A phenylalanine near the N terminus marks one end of the binding site on this target, a CARD domain-containing protein from Percomorphaceae. From there the site runs across a largely helical surface, with a hydrophobic middle and polar edges.

The target sequence is: MLFTVRTEFIDSVSECVLNKLLDKLLEQHVINDQEMESVRSQQSRADKARDVIDTVRRKGNEASSLLISALCEEDRCLSKELNLTLYLRVCRNTFRVQY

The starting design, a 92-residue minibinder, is: SKEEALFLEVLLGISMIAGRNKSNPILKKFHDFLDRQSETANAKQMKDVMFKYIKKHPEVIEALKKNVSTENLRIAYEKMKEMLKKWLKENQ

Predicted structure:
């Protein structure tokens, strides 16, 4: 999942936003400490973003929706450009996993 | 379900194409329709209303095609067309 926005996420997300996303994903148990360390070991912002989104994609649809929700909270401009609010509303109506 | 997850990925791509190209009145109307429906629709309902809209307004297909900007959006567009063809066959 998330293949559609993968390139835009990698190209557009800032390192500041990435750090905030990592913190939220760890807090919500979407990623573990080893995965966090893997991201932090990457040398470039783009490689860090790539590692984050691909790790989350491997974990399935619920993990993917949590990343998108965190991104909407941390980067309003990108979320508007990617139309993420529309997507999240339909996800909420479908899965009921964000109670 | 796997079908729901696949459509949601297509929906994300299609809505992004439309949302980026609101200067095109065809895509603006389509986007505003999807946005309004998203308030209450689940994935299955959203699939039905989106494809009913496209059936009634076939010019949306060409407008989307002309505004695909990335390989991942092209993949989403092609998957949407495949799903639409199946949907039309099922909903004669």
């Amino acid at each position: 999942m998330l293949f559609t926005v993968r390139t835009e996420f990698i190209d557009s997300v800032s390192e500041c936003v990435l750090n905030k996303l990592l913190d939220k994903l760890l807090e919500q148990h979407v990623i573990n400490d080893q995965e966090m360390e893997s991201v932090r070991s990457q040398q470039s912002r783009a490689d860090k973003a790539r590692d984050v989104i691909d790790t989350v994609r491997r974990k399935g649809n619920e993990a993917s929706s949590l990343l998108i929700s965190a991104l909407c909270e941390e980067d309003r401009c990108l979320s508007k450009e990617l139309n993420l609010t529309l997507y999240l509303r339909v996800c909420r109506n479908t899965f009921r996993v964000q109670y | 379900s796997k079908e729901e997850a696949l459509f949601l990925e297509v929906l994300l791509g299609i809505s992004m194409i439309a949302g980026r190209n609101k200067s095109n009145p065809i895509l603006k109307k389509f986007h505003d329709f999807l946005d309004r429906q998203s308030e209450t629709a689940n994935a299955k309902q959203m699939k039905d209303v989106m494809f009913k809209y496209i059936k009634k307004h076939p010019e949306v297909i060409e407008a989307l095609k002309k505004n695909v900007s990335t390989e991942n959006l092209r993949i989403a567009y092609e998957k949407m067309k495949e799903m639409l063809k199946k949907w039309l066959k099922e909903n004669q």

All structures and outcomes here are computed predictions, with no measured affinities behind them.

That phenylalanine, target F3, lies against binder E9 in helix 1 and N72 and I75 in helix 5. Helix 1 also lays L8, L11 and L12 across a patch that includes target L86, Y87, V90 and F95. Binder R20 and D35 form salt bridges with target E8 and R89, respectively. Each variant is made from, and compared with, the best design so far, called the reference.

E9Q+S38F is expected to hurt badly. In the reference, binder E9 hydrogen-bonds to the backbone of target L2 and F3, while S38 in helix 2 bonds to target R89. Phenylalanine removes that hydroxyl and could crowd the site, but the variant cannot be placed reliably on the target, so the cause is uncertain.

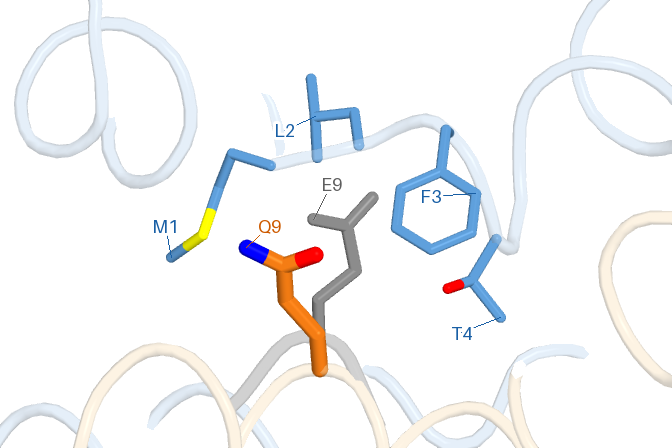
E9Q beside target M1, L2, F3 and T4, with the old side chain gray, the new one orange and the target's residues blue. Dashes in these pictures mark polar contacts in a single prediction; only those that persist from model to model count as bonds in the text.

E9R+L73A+K79V is expected to hurt. Binder L73 and K79, in helix 5, only graze the target, which makes the charge reversal at the well-engaged E9 the natural suspect. No dependable complex emerges to check that idea.

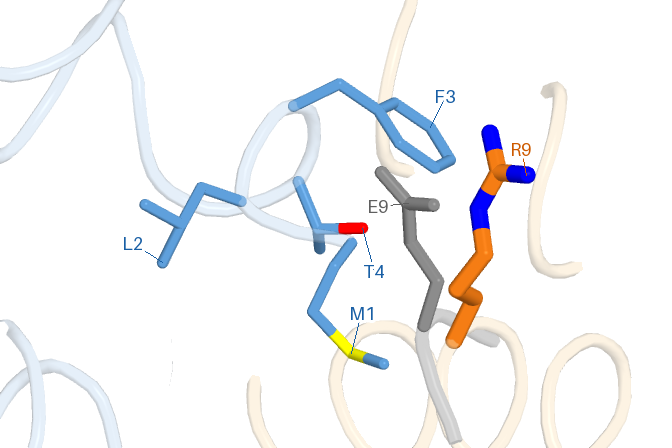
E9R with target M1, L2, F3 and T4.

Together, A43S+N72W+L73N are expected to hurt. Binder A43 starts helix 3 against target T94, and N72 hydrogen-bonds to target T7 and the F3 backbone. Tryptophan may be too large there, although the binding geometry is unresolved and no replacement can be singled out.

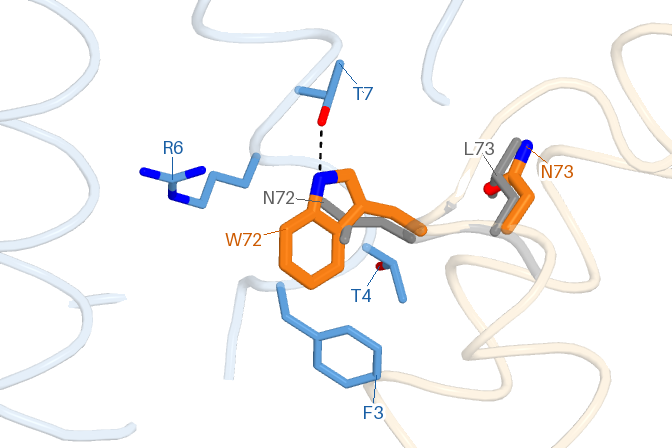
N72W and L73N near target F3, T4, R6 and T7.

T40S+N42Y+A76Y is expected to hurt considerably. Binder N42, in the loop after helix 2, rests on target N93 and T94, whereas T40 and A76 are peripheral. The new aromatic rings might be hard to accommodate, but their contacts cannot be modelled with confidence.

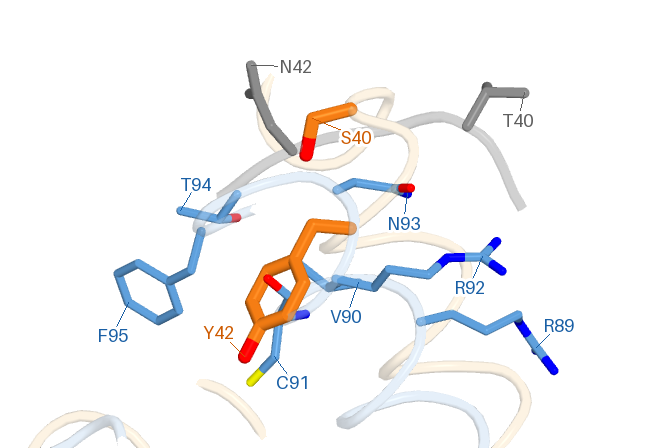
N42Y and T40S, laid onto the earlier design's pose, beside target R89 through F95.

With E9P+I75K, little change is expected. Proline keeps contact with target M1 but gives up the hydrogen bonds of binder E9, and lysine only brushes target F3, where isoleucine had packed. Those bonds therefore look dispensable, at least in this pairing. The starting design remains the reference.

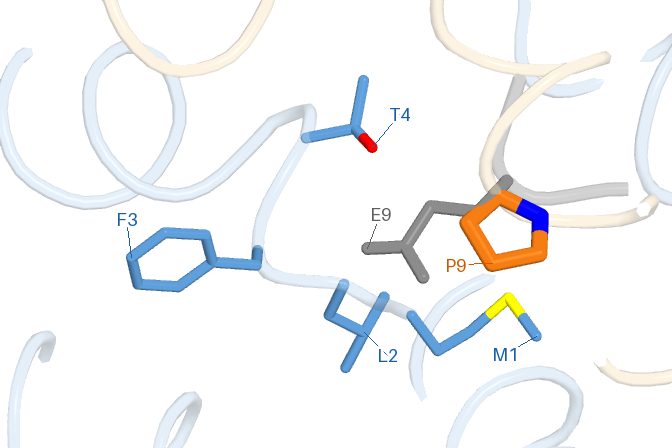
E9P next to target M1, L2, F3 and T4.

G19N is expected to help, and it becomes the reference. Glycine at this helix 1 position hardly reaches target N83, while asparagine packs against it and hydrogen-bonds to the backbone of target K80. An amide is well suited to exposed backbone at a helix end, and the gain apparently outweighs the lost bond between binder H31 and target N83.

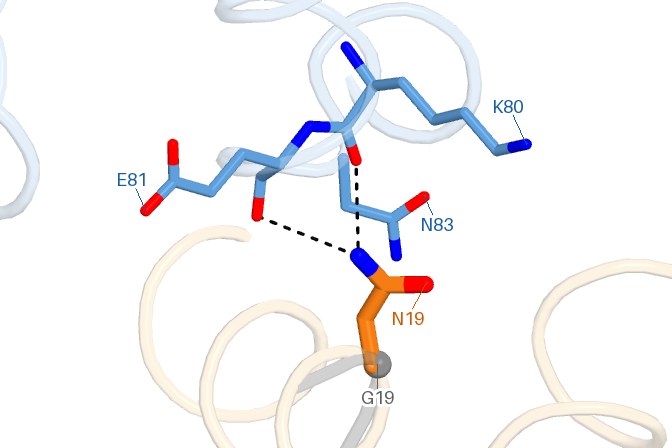
G19N with target K80, E81 and N83.

On that background, D35E+L73H is expected to hurt. In helix 2, binder E35 keeps the salt bridge to target R89 and adds packing against L86, while binder H73 bonds to target E8. Elsewhere, binder S15 loses its backbone hydrogen bond to target N83, so the new contacts may come at the expense of how helix 1 sits.

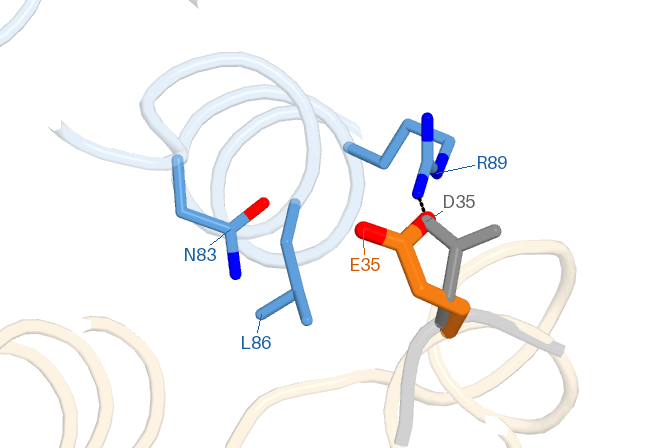
D35E beside target N83, L86 and R89.

E9D+A43G should make little difference. The shorter aspartate retains target F3 packing and a backbone bond to T4, but lets go of M1. Glycine loses packing against target T94 yet keeps the backbone hydrogen bond, which needs no side chain. Binder L8 also slips off target C91.

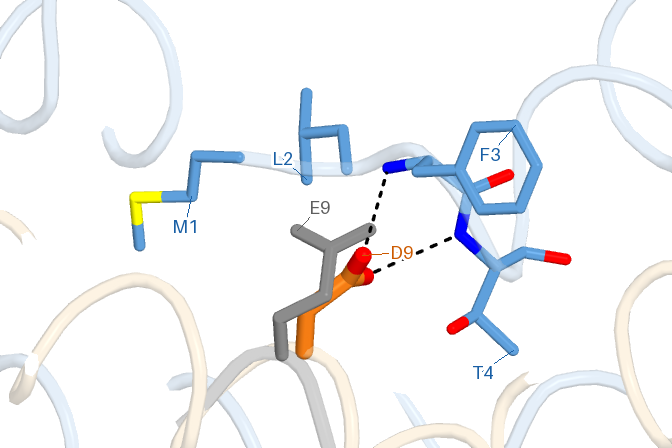
E9D near target M1, L2, F3 and T4.

For T40N+Q45E+N72E, the expectation is essentially no change. Binder E72 still lies against target F3 and T4, trading a bond to the F3 backbone for one to T7. Binder position 40 stays marginal, and 45, in helix 3, has no lasting contact. Added contacts elsewhere with target N93 and T94 bring no evident benefit.

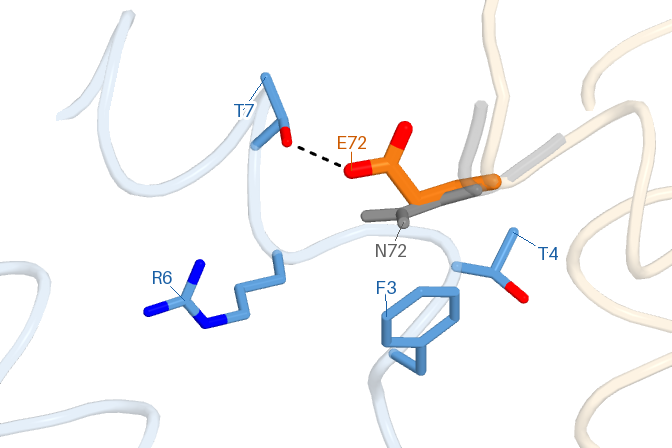
N72E with target F3, T4, R6 and T7.

E4Y+N19K is expected to be neutral. Lysine reproduces the asparagine's bond to the target K80 backbone and its packing against N83, suggesting that either donor can serve. Early in helix 1, binder E4 only skims target T94, and tyrosine finds no steady partner.

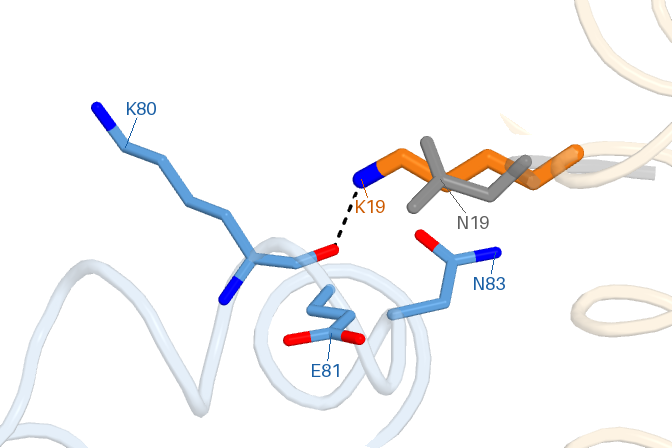
N19K beside target K80, E81 and N83.

N72A alone is expected neither to help nor to hurt. Alanine still touches target F3, though it loses the backbone bond there and the packing against T4. A small nonpolar group seems sufficient, and the reference still carries only G19N.

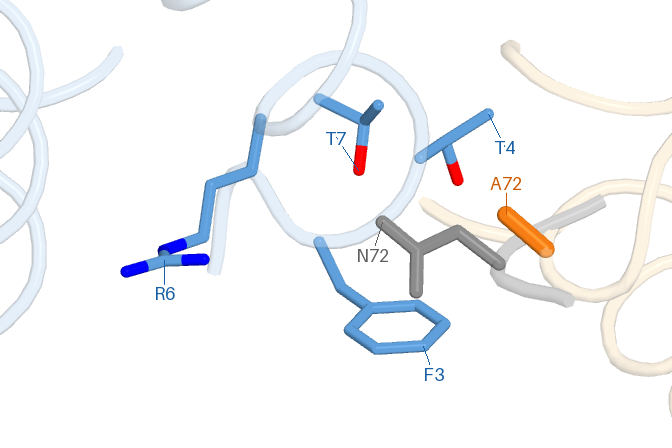
N72A near target F3, T4, R6 and T7.

The pair M16Q+L73H is expected to help, and both are carried forward. In helix 1, glutamine preserves methionine's packing against target L82 and adds a hydrogen bond to that residue's backbone. Binder H73 hardly engages the target, so Q16 is the likelier contributor, though it is not isolated here. Packing also shifts: binder A76 meets target F3, while binder L8 and L12 leave target C91 and V5.

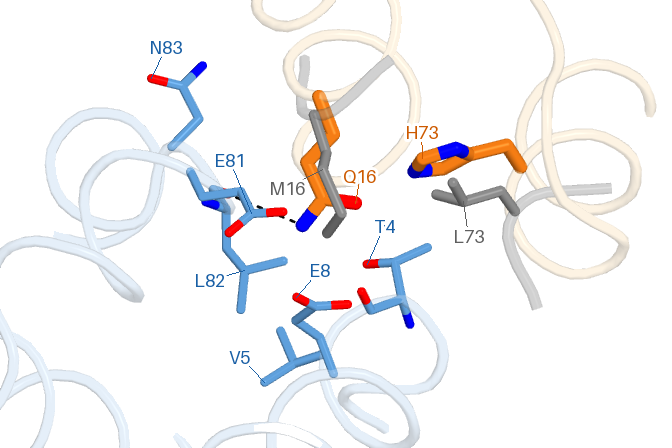
M16Q and L73H with target T4, E8, E81, L82 and N83.

Q16F is expected to hurt severely. The ring packs against target E8, E81 and L82, but cannot hydrogen-bond to the L82 backbone. Covering acidic side chains and backbone without offering a polar partner is a plausible cost, and restored packing between binder L12 and target V5 does not offset it.

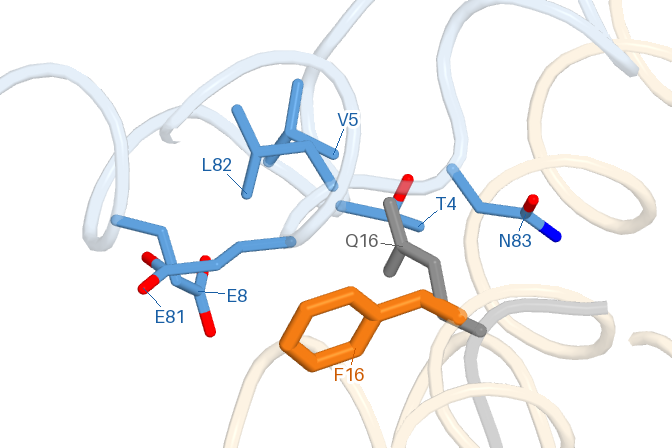
Q16F among target V5, E8, E81 and L82.

Q16N+D35Y is expected to hurt a great deal. Binder N16 bonds to the backbone of target E81 and L82 but loses the L82 packing. Binder Y35 exchanges the salt bridge with target R89 for packing and hydrogen bonds. Either the shorter reach at 16 or the missing charge at 35 could be responsible.

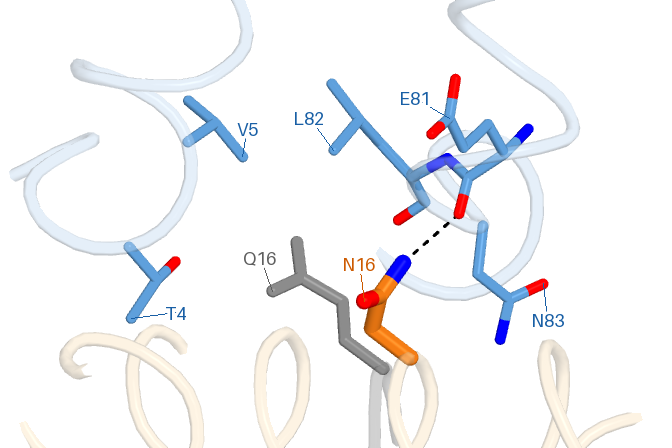
Q16N beside target E81, L82 and N83.

E9P+K47M+N72A is expected to help, and all three enter the reference. Binder P9 keeps only the contact with target M1, A72 lies against target F3 and T4 without the former hydrogen bond, and position 47 in helix 3 still has no stable contact. Binder Q16 gains a bond to target T4. Since E9P and N72A each appeared in neutral variants, the combination may let the binder settle differently, but the contacts do not establish why it helps.

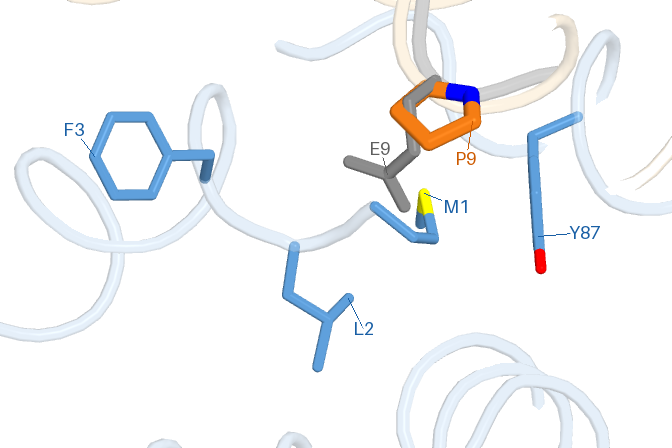
E9P with target M1, L2, F3 and Y87.

The single replacement N19L is expected to hurt. Leucine is similar in size and still packs against target N83, but cannot make asparagine's bonds to the backbone of target K80 and E81. This points to hydrogen bonding as the value of the position, although binder Q16 also loses its bond to target T4, and A43 its packing against target T94.

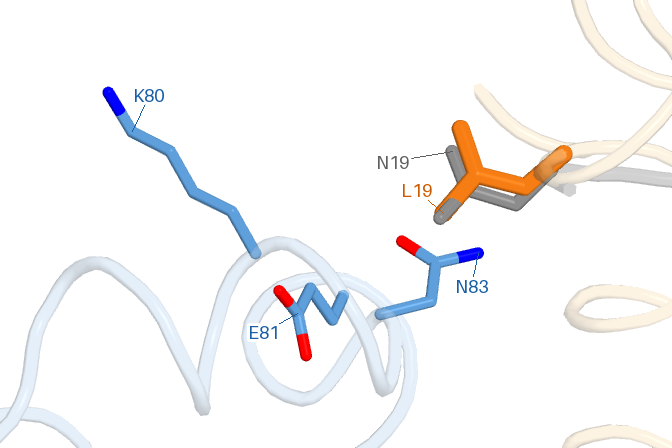
N19L near target K80, E81 and N83.

P9W+L12Y is expected to hurt sharply. In the reference, binder P9 touches target M1, and L12 nestles against target L84 and Y87. Larger aromatics may overfill this face of helix 1, though there is no trustworthy bound structure to show it.

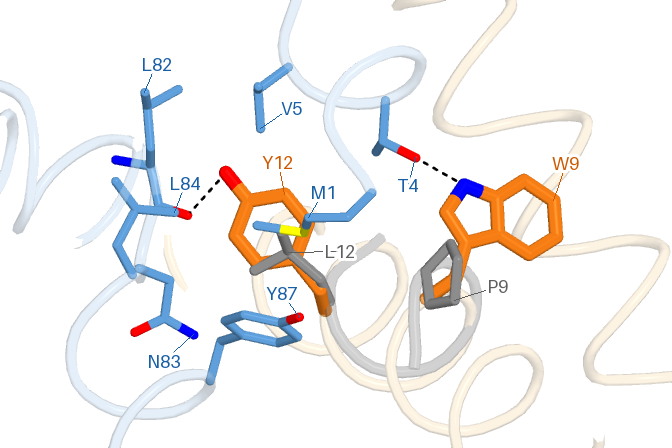
L12Y and P9W with target M1, V5, L84 and Y87.

Q16H+S38V is expected to hurt substantially. Histidine may not reach target T4 and L82 as the flexible binder Q16 does, and valine lacks the hydroxyl that binder S38 offers target R89. The variant's placement is uncertain, so both explanations are tentative.

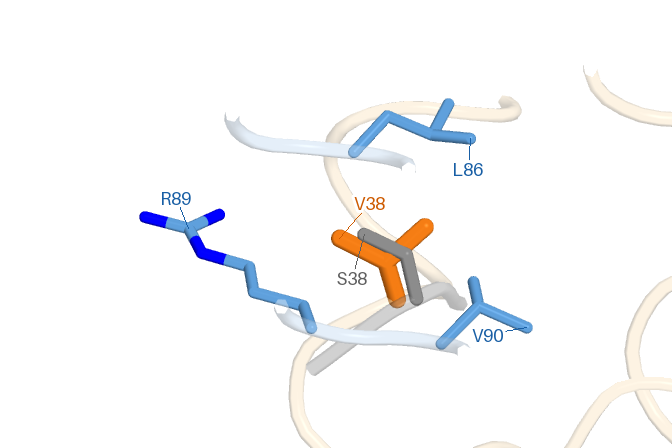
S38V beside target L86, R89 and V90.

The best design overall carries E9P+M16Q+G19N+K47M+N72A+L73H. Its interface is confidently modelled, and it is predicted to be far better than the start.

Its sequence is: SKEEALFLPVLLGISQIANRNKSNPILKKFHDFLDRQSETANAKQMMDVMFKYIKKHPEVIEALKKNVSTEAHRIAYEKMKEMLKKWLKENQ

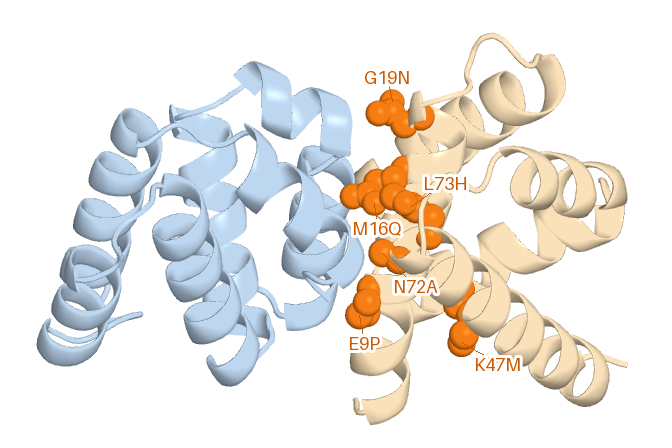
The final complex, with the target pale blue, the binder pale orange and side chains that differ from the start as orange spheres.

The predictions favor a binder whose helix 1 combines hydrophobic packing with hydrogen bonds to the target's backbone. Binder L8, L11 and L12, supported by M46, cover target L84, L86, Y87, V90 and F95, though none is varied alone. The clearest preferences lie beside target K80 to N83: glutamine at binder position 16, which both packs and bonds, and a donor such as asparagine at 19. Hydrophobic replacements are disfavored at both.

Around target R89, the predictions favor keeping binder D35 and a small, polar S38, with the caveat that these change only alongside other positions. Near target M1 and F3, compact proline and alanine at binder positions 9 and 72 suffice. Variants that put bulky aromatics at binder positions 9, 12, 35, 38, 42 or 72 are all expected to hurt, although each carries other replacements that may share the blame.